Side-chain swaps in a minibinder against an Oceanospirillaceae diguanylate cyclase

The target is a diguanylate cyclase from Oceanospirillaceae: MAEINHLKDKLQHQATHDVLTGLYNRRFLEEQAEKVFTDFTNSPISILMIDIDHFKKVNDKFGHKTGDDVLQLLAKVMTDERDNNDIVCRYGGEEFLILLPHHPSEQGYQKAEHIRIQYEREVAARFPEAKENSISIGLATSPNNGISFDAAYQAADKALYAAKHSGRNRTIMADATPKKI

The starting minibinder is: SSAEAARIRARAYLVIKKYMRLYRERGGFSDATYEQFKQALMDAGVEEDRAASIVLAVKLHMEQ

Co-folded model of the target and the binder:
Amino acid sequence: MAEINHLKDKLQHQATHDVLTGLYNRRFLEEQAEKVFTDFTNSPISILMIDIDHFKKVNDKFGHKTGDDVLQLLAKVMTDERDNNDIVCRYGGEEFLILLPHHPSEQGYQKAEHIRIQYEREVAARFPEAKENSISIGLATSPNNGISFDAAYQAADKALYAAKHSGRNRTIMADATPKKI
Amino acid sequence: SSAEAARIRARAYLVIKKYMRLYRERGGFSDATYEQFKQALMDAGVEEDRAASIVLAVKLHMEQ
């Protein structure tokens, strides 16, 4: 009984977490996001889509072990910045997502910028020859940028694309209509 | 406090359920009824900007 329960817990953890970073995997994040977006007491909800700039170059120049170390570094920075209700996920190979219940867009932006600046500092300190390595971030906030996870995710992904194509190393907020400013 | 936040969330949940039920019974809301919804959330302890966000999320959900 004890050995069967331990194996069950290990298999469940492997099904919900990314082995390299220890973050939640995409499947688990999407399941949690469904619950978060259907409970209106979580509003407003911000999503950060994060991608490591020029990650292929890191692997090519320094090897895949260094690339793995960089992924783990970003995961640590994101986890250090999380609040109790934040859900931090490795969404793809070099793509990360943070789900932020109870965060209006301004608070989501502040958290995104804190992560971006801290990552830039940490990667430069640990990998001096990769001093220009950085992350780009797309931010979307429900309900203004959509009321479902899929809609807000699409808005954040579009903002991330804009960040990468306007010079990288920046946070761009999704904007379906003009907001204050 | 964490306990106070939990109590506010529980009261807000009940307010949301009440107004979503009322929406279905009436087939929609006027602007005045949405303002009453927002005020009910604030009376439950929800901060005003958050109450506005909740009301907008519910409105968009019910209108789709």

All structures and outcomes here are computed: a prediction, not an assay, decides how each mutant fares.

The p.Ile54Val mutant's predicted affinity for the target is lower than that of the starting design. In the binder's third helix, Ile54 rests against target Phe40, whereas valine only grazes target Phe40 and Ser43. Valine is one carbon smaller, so it probably falls short of the aromatic ring.

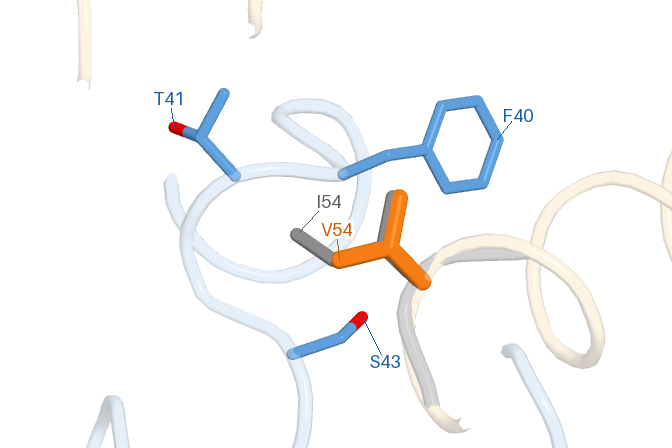
The p.Ile54Val swap near target Phe40, Thr41 and Ser43, with the old side chain in gray, the new one in orange and target residues in blue. Each close-up shows one of several predicted models, with close polar atoms joined by dashes; some don't hold up in repeat predictions, and the text doesn't count them.

Introducing p.Ser53His/p.Leu56Lys into the binder sharply lowers its predicted affinity. In the starting design, these third-helix residues lie against target prolines, Ser53 on Pro44 and Leu56 on Pro143. The mutant cannot be placed reliably on the target. Added bulk and charge may suit the nonpolar proline rings poorly, but neither swap can be blamed alone.

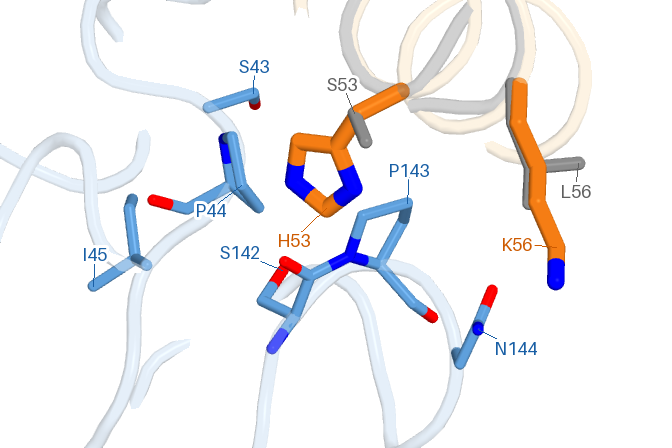
The p.Ser53His/p.Leu56Lys mutant laid onto the earlier design's pose, near target Ser43, Pro44, Pro143 and Asn144.

Modelled binding, given p.Lys18Glu/p.Leu56Met, stays about level. Binder position 18, in the first helix, has no lasting target contact with either charge. Binder Met56 keeps leucine's contact with target Pro143 and also reaches Asn144, which suggests that another nonpolar side chain can serve here. The starting design remains the best so far.

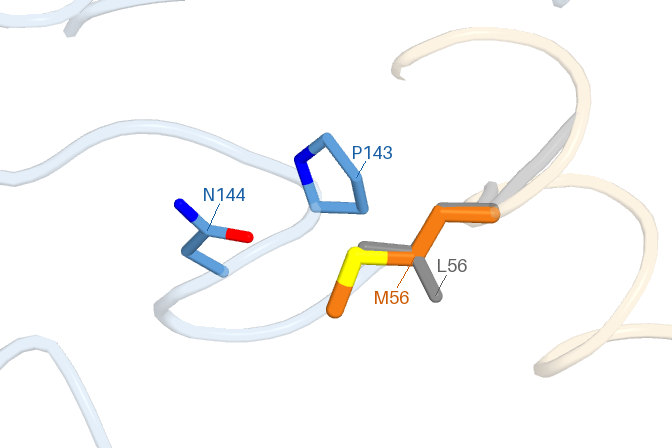
The p.Leu56Met swap beside target Pro143 and Asn144.

For p.Arg9Lys/p.Met20Gln, computed binding is tighter. In the binder's first helix, Lys9 preserves arginine's salt bridge to target Asp39 and its hydrogen bond and packing with Thr41. Binder Gln20 only brushes target Phe40, which methionine leaned on, while binder Arg50 gains packing against target His102. These contacts do not clearly explain the gain. Both swaps are carried forward.

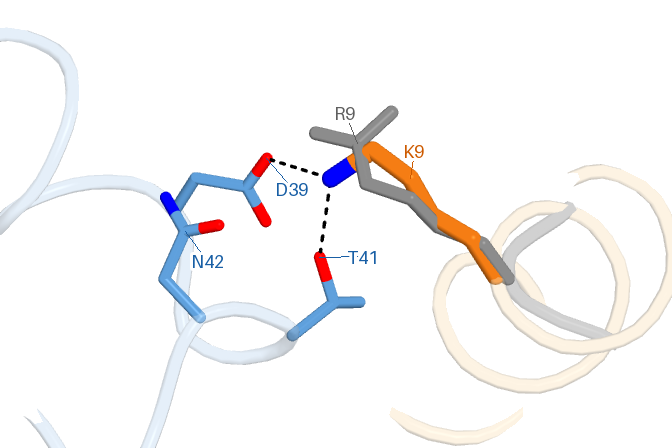
The p.Arg9Lys swap beside target Asp39, Thr41 and Asn42.

The p.Ile16Glu/p.Gln20Phe mutant's expected affinity is far lower than that of the best design so far. Before the swaps, Ile16 in the binder's first helix sits against target Phe40 and Thr41; afterwards, no dependable arrangement of the complex emerges. Burying a carboxylate beside an aromatic ring is a plausible cost, although the new binder Phe20 may also contribute.

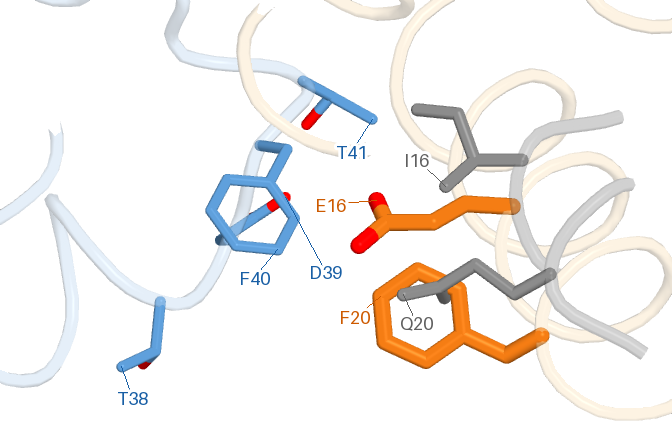
The p.Ile16Glu/p.Gln20Phe swaps near target Thr38, Asp39, Phe40 and Thr41.

Introducing p.Lys9Arg/p.Arg50Gln lowers predicted affinity. The restored binder Arg9 keeps the salt bridge to target Asp39 and adds hydrogen bonds to Asn42, His102 and the Thr41 backbone. In the third helix, binder Gln50 retains arginine's bonds to the backbone of target Thr41 and Ser43 but loses His102. Extra hydrogen bonds thus do not guarantee a better design, and the two swaps' effects cannot be separated.

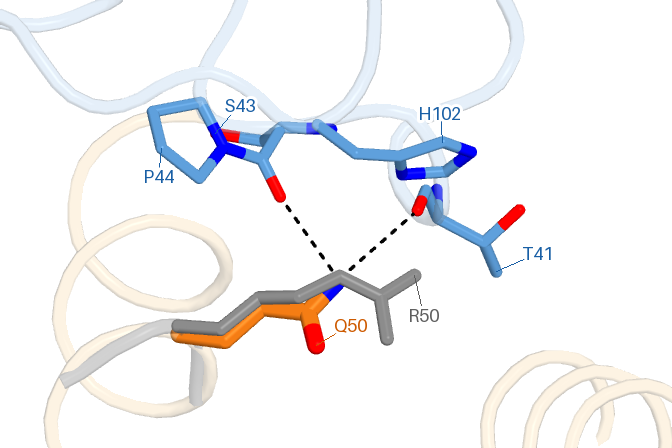
The p.Arg50Gln swap near target Thr41, Ser43, Pro44 and His102.

Modelled binding, given p.Ile54Val in the design now carrying Lys9 and Gln20, drops. Binder Ile54's packing against target Phe40 again gives way to glancing contact with Phe40 and Ser43. The same result in a second background supports the inference that isoleucine's reach matters.

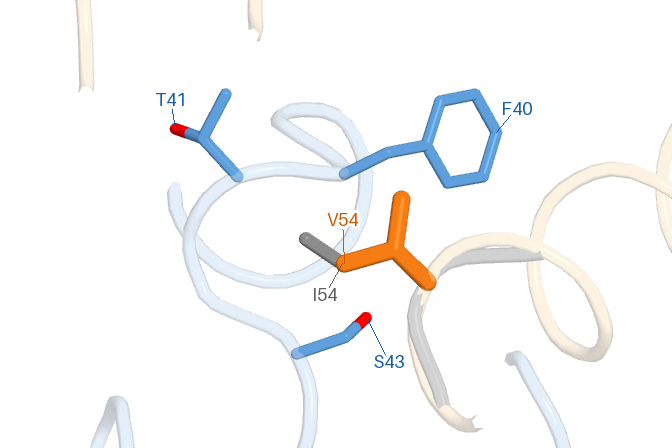
The p.Ile54Val swap beside target Phe40, Thr41 and Ser43.

For p.Phe29Leu/p.Ser30Asp, computed binding is tighter. Both positions lie in a binder loop and make no sustained contact with the target before or after, so contacts do not explain the result. An effect on the binder's own fold is possible. The pair joins the best design so far.

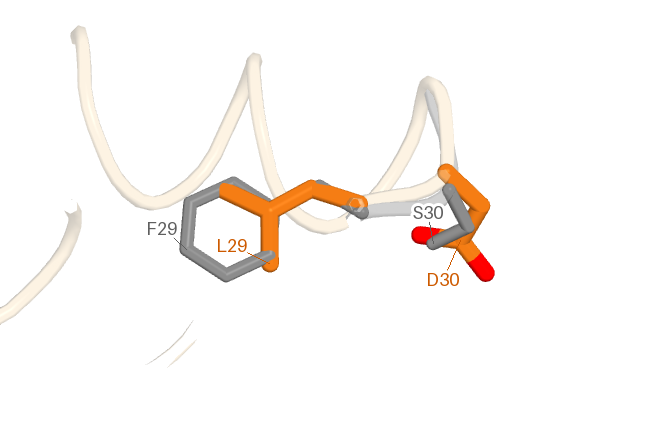
The p.Phe29Leu/p.Ser30Asp swaps, with no target residue close enough to be drawn.

The p.Gln20Met mutant's predicted affinity is lower than that of the best design so far. Binder Met20 regains packing against target Phe40, which glutamine only skims, so the contacts do not account for the loss. This reversal isolates position 20 and suggests that glutamine contributed to the earlier paired gain. Gln20 stays.

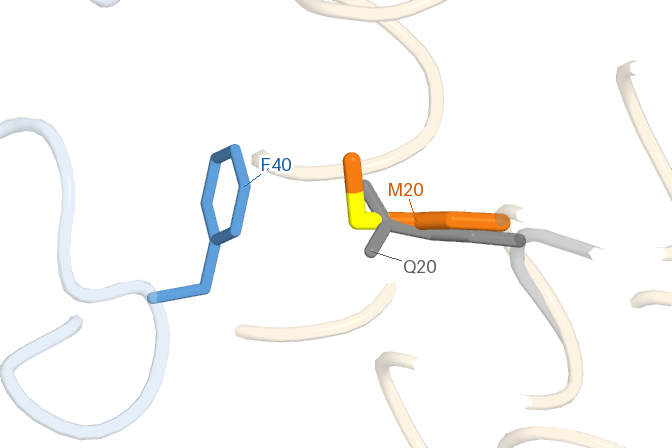
The p.Gln20Met swap beside target Phe40.

Introducing p.Ile54Ser lowers the binder's expected affinity. Serine trades packing against target Phe40 for a hydrogen bond to its backbone. Binder Ile16 gains contact with target Thr41, and binder Ser53 hydrogen-bonds to target Ser43. However, binder Lys9 no longer rests on Thr41, and binder Arg50 loses its bonds to the target backbone. The new polar contacts apparently cannot replace nonpolar cover of the ring.

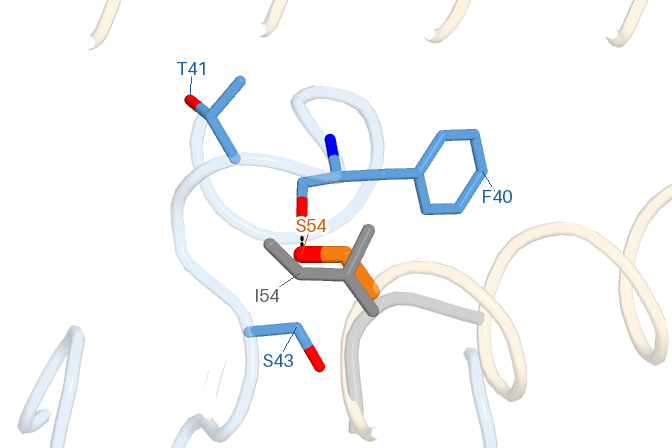
The p.Ile54Ser swap near target Phe40, Thr41 and Ser43.

Predicted binding, given p.Arg50Ala, stays roughly level. Binder Arg50 hydrogen-bonds to target His102 and the backbone of Thr41 and Ser43, whereas alanine makes only faint contact with target Ser43 and Pro44. The arginine network may bring little net benefit, perhaps because ordering a long side chain and stripping its water offset the bonds. The swap is not carried forward.

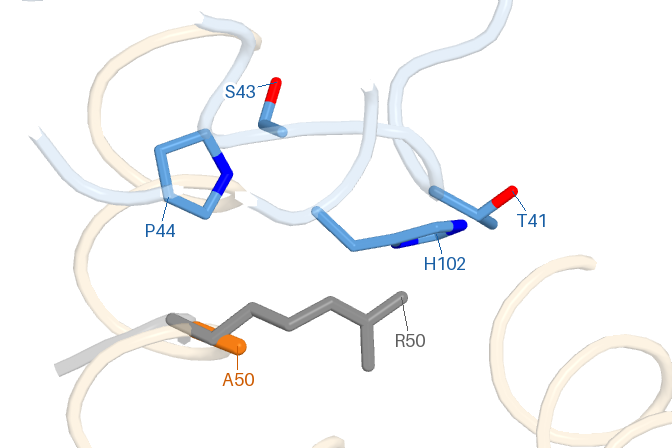
The p.Arg50Ala swap near target Thr41, Ser43, Pro44 and His102.

For p.Arg50His/p.Val58Trp, computed binding is much weaker. Binder His50 reproduces arginine's contacts, and Trp58, in the third helix, meets target Phe40 as valine did. Binder Ile54 gains contact with target Thr41, but binder Ile16 loses Phe40. The large indole may crowd the first helix off the ring, although this pair does not isolate its effect.

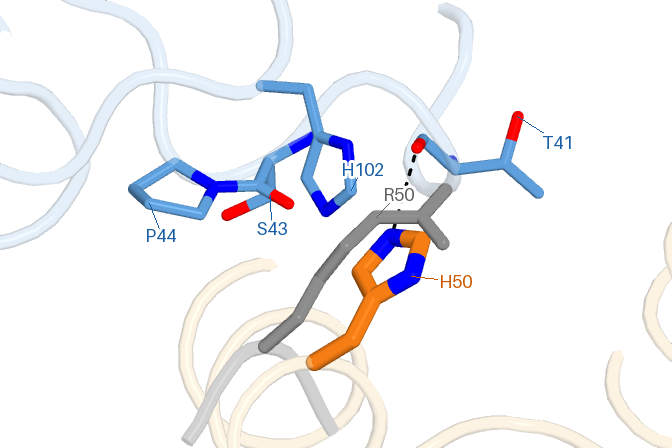
The p.Arg50His swap beside target Thr41, Ser43, Pro44 and His102.

The p.Gln20Leu/p.Ile54Glu mutant's predicted affinity is far below that of the best design so far. Before the swaps, both binder positions face target Phe40, Gln20 loosely and Ile54 closely; afterwards, the binder's placement on the target is uncertain. A preference for ample nonpolar cover at position 54 would fit this result along with those for valine and serine, but Leu20 may share responsibility.

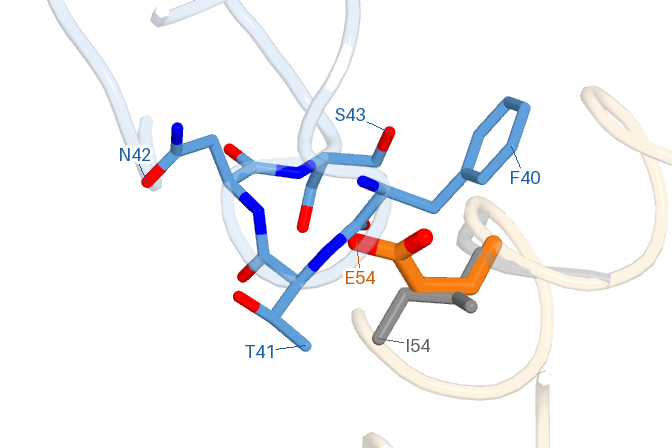
The p.Ile54Glu swap, with the mutant laid onto the earlier design's pose, near target Phe40, Thr41, Asn42 and Ser43.

Introducing p.Tyr13Lys raises predicted affinity. In the binder's first helix, Tyr13 scarcely reaches target Thr41. Lysine lies against that threonine and forms a salt bridge with target Asp39, joining binder Lys9. Its flexible hydrocarbon stem and positive tip probably suit a threonine next to an acidic residue. This swap is kept.

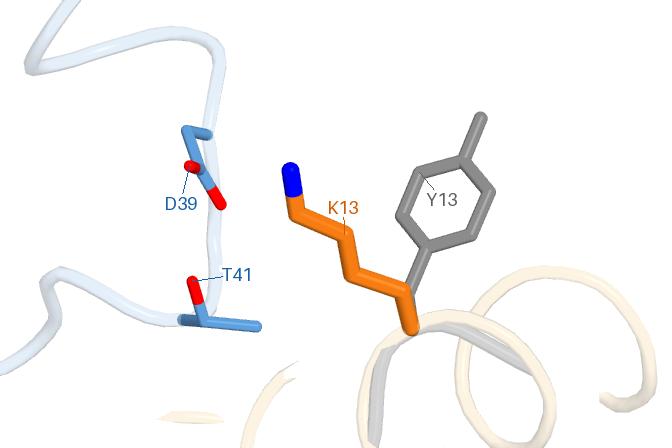
The p.Tyr13Lys swap beside target Asp39 and Thr41.

Modelled binding, given p.Arg50His alone, drops. Histidine keeps the bonds to the backbone of target Thr41 and Ser43 but loses the bond to His102. Binder Ser53, Ile54 and Gln64 gain contacts with target Ser43, Thr41 and Ile147, respectively. Since alanine also gives up His102 without evident cost, that loss is not a sufficient explanation.

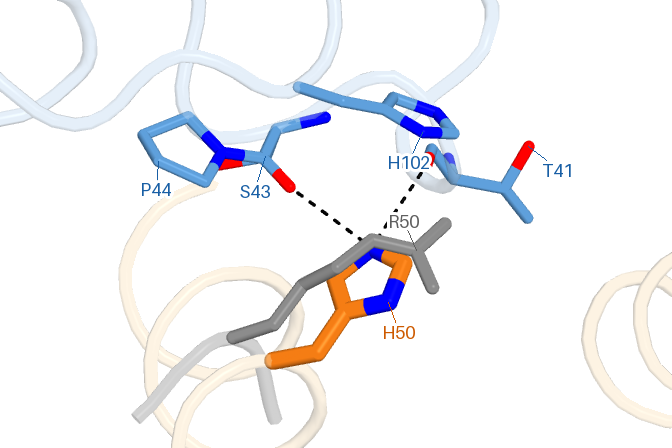
The p.Arg50His swap near target Thr41, Ser43, Pro44 and His102.

For p.Val58Thr, computed binding is weaker. Threonine still meets target Phe40, but binder Ala57 loses that ring and binder Arg50 loses its bond to the target Ser43 backbone. Binder Ser53 and Ile54 gain contacts with target Ser43 and Thr41, respectively. Threonine resembles valine in shape, so its hydroxyl probably suits this nonpolar cluster poorly.

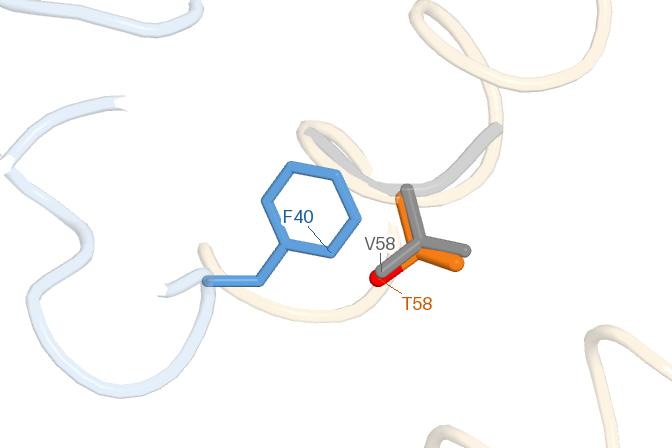
The p.Val58Thr swap beside target Phe40.

The best design overall carries p.Arg9Lys/p.Tyr13Lys/p.Met20Gln/p.Phe29Leu/p.Ser30Asp, has a confidently modelled interface and is predicted to bind far better than the start: SSAEAARIKARAKLVIKKYQRLYRERGGLDDATYEQFKQALMDAGVEEDRAASIVLAVKLHMEQ

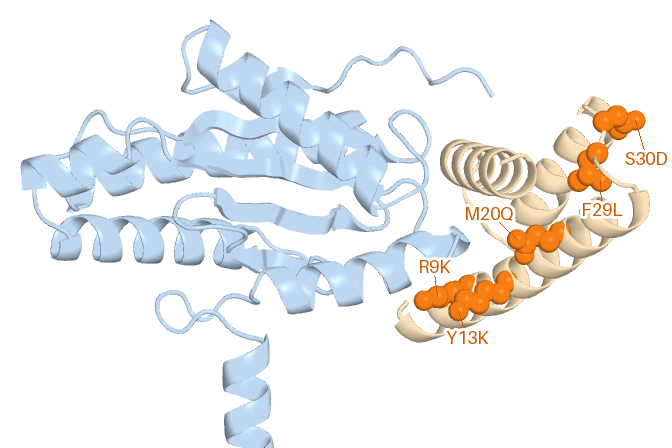
The whole final complex, with the target in pale blue, the binder in pale orange and side chains that differ from the start as orange spheres.

The predictions favor a binder that encloses target Phe40 with its own Ile16, Ile54, Ala57, Val58 and His61. Well-fitted nonpolar side chains fare best, most clearly isoleucine at 54 and valine at 58. Alongside, binder Ser53 meets target Ser43 and Pro44, leucine or apparently methionine at 56 covers target Pro143, and binder Leu60 covers target Ile147. Positions 57, 60 and 61 are supported by contacts alone.

The predictions also favor lysines at binder positions 9 and 13 facing target Asp39 and Thr41, with direct evidence only for 13, along with glutamine over methionine at 20 and the Leu29/Asp30 loop pair. Position 50 accepts arginine or alanine, while histidine fares worse. The predictions disfavor smaller or polar residues at 54 and a hydroxyl at 58. On the less certain evidence of paired swaps, they also argue against charge at 16, 54 or 56 and bulk at 53 or 58.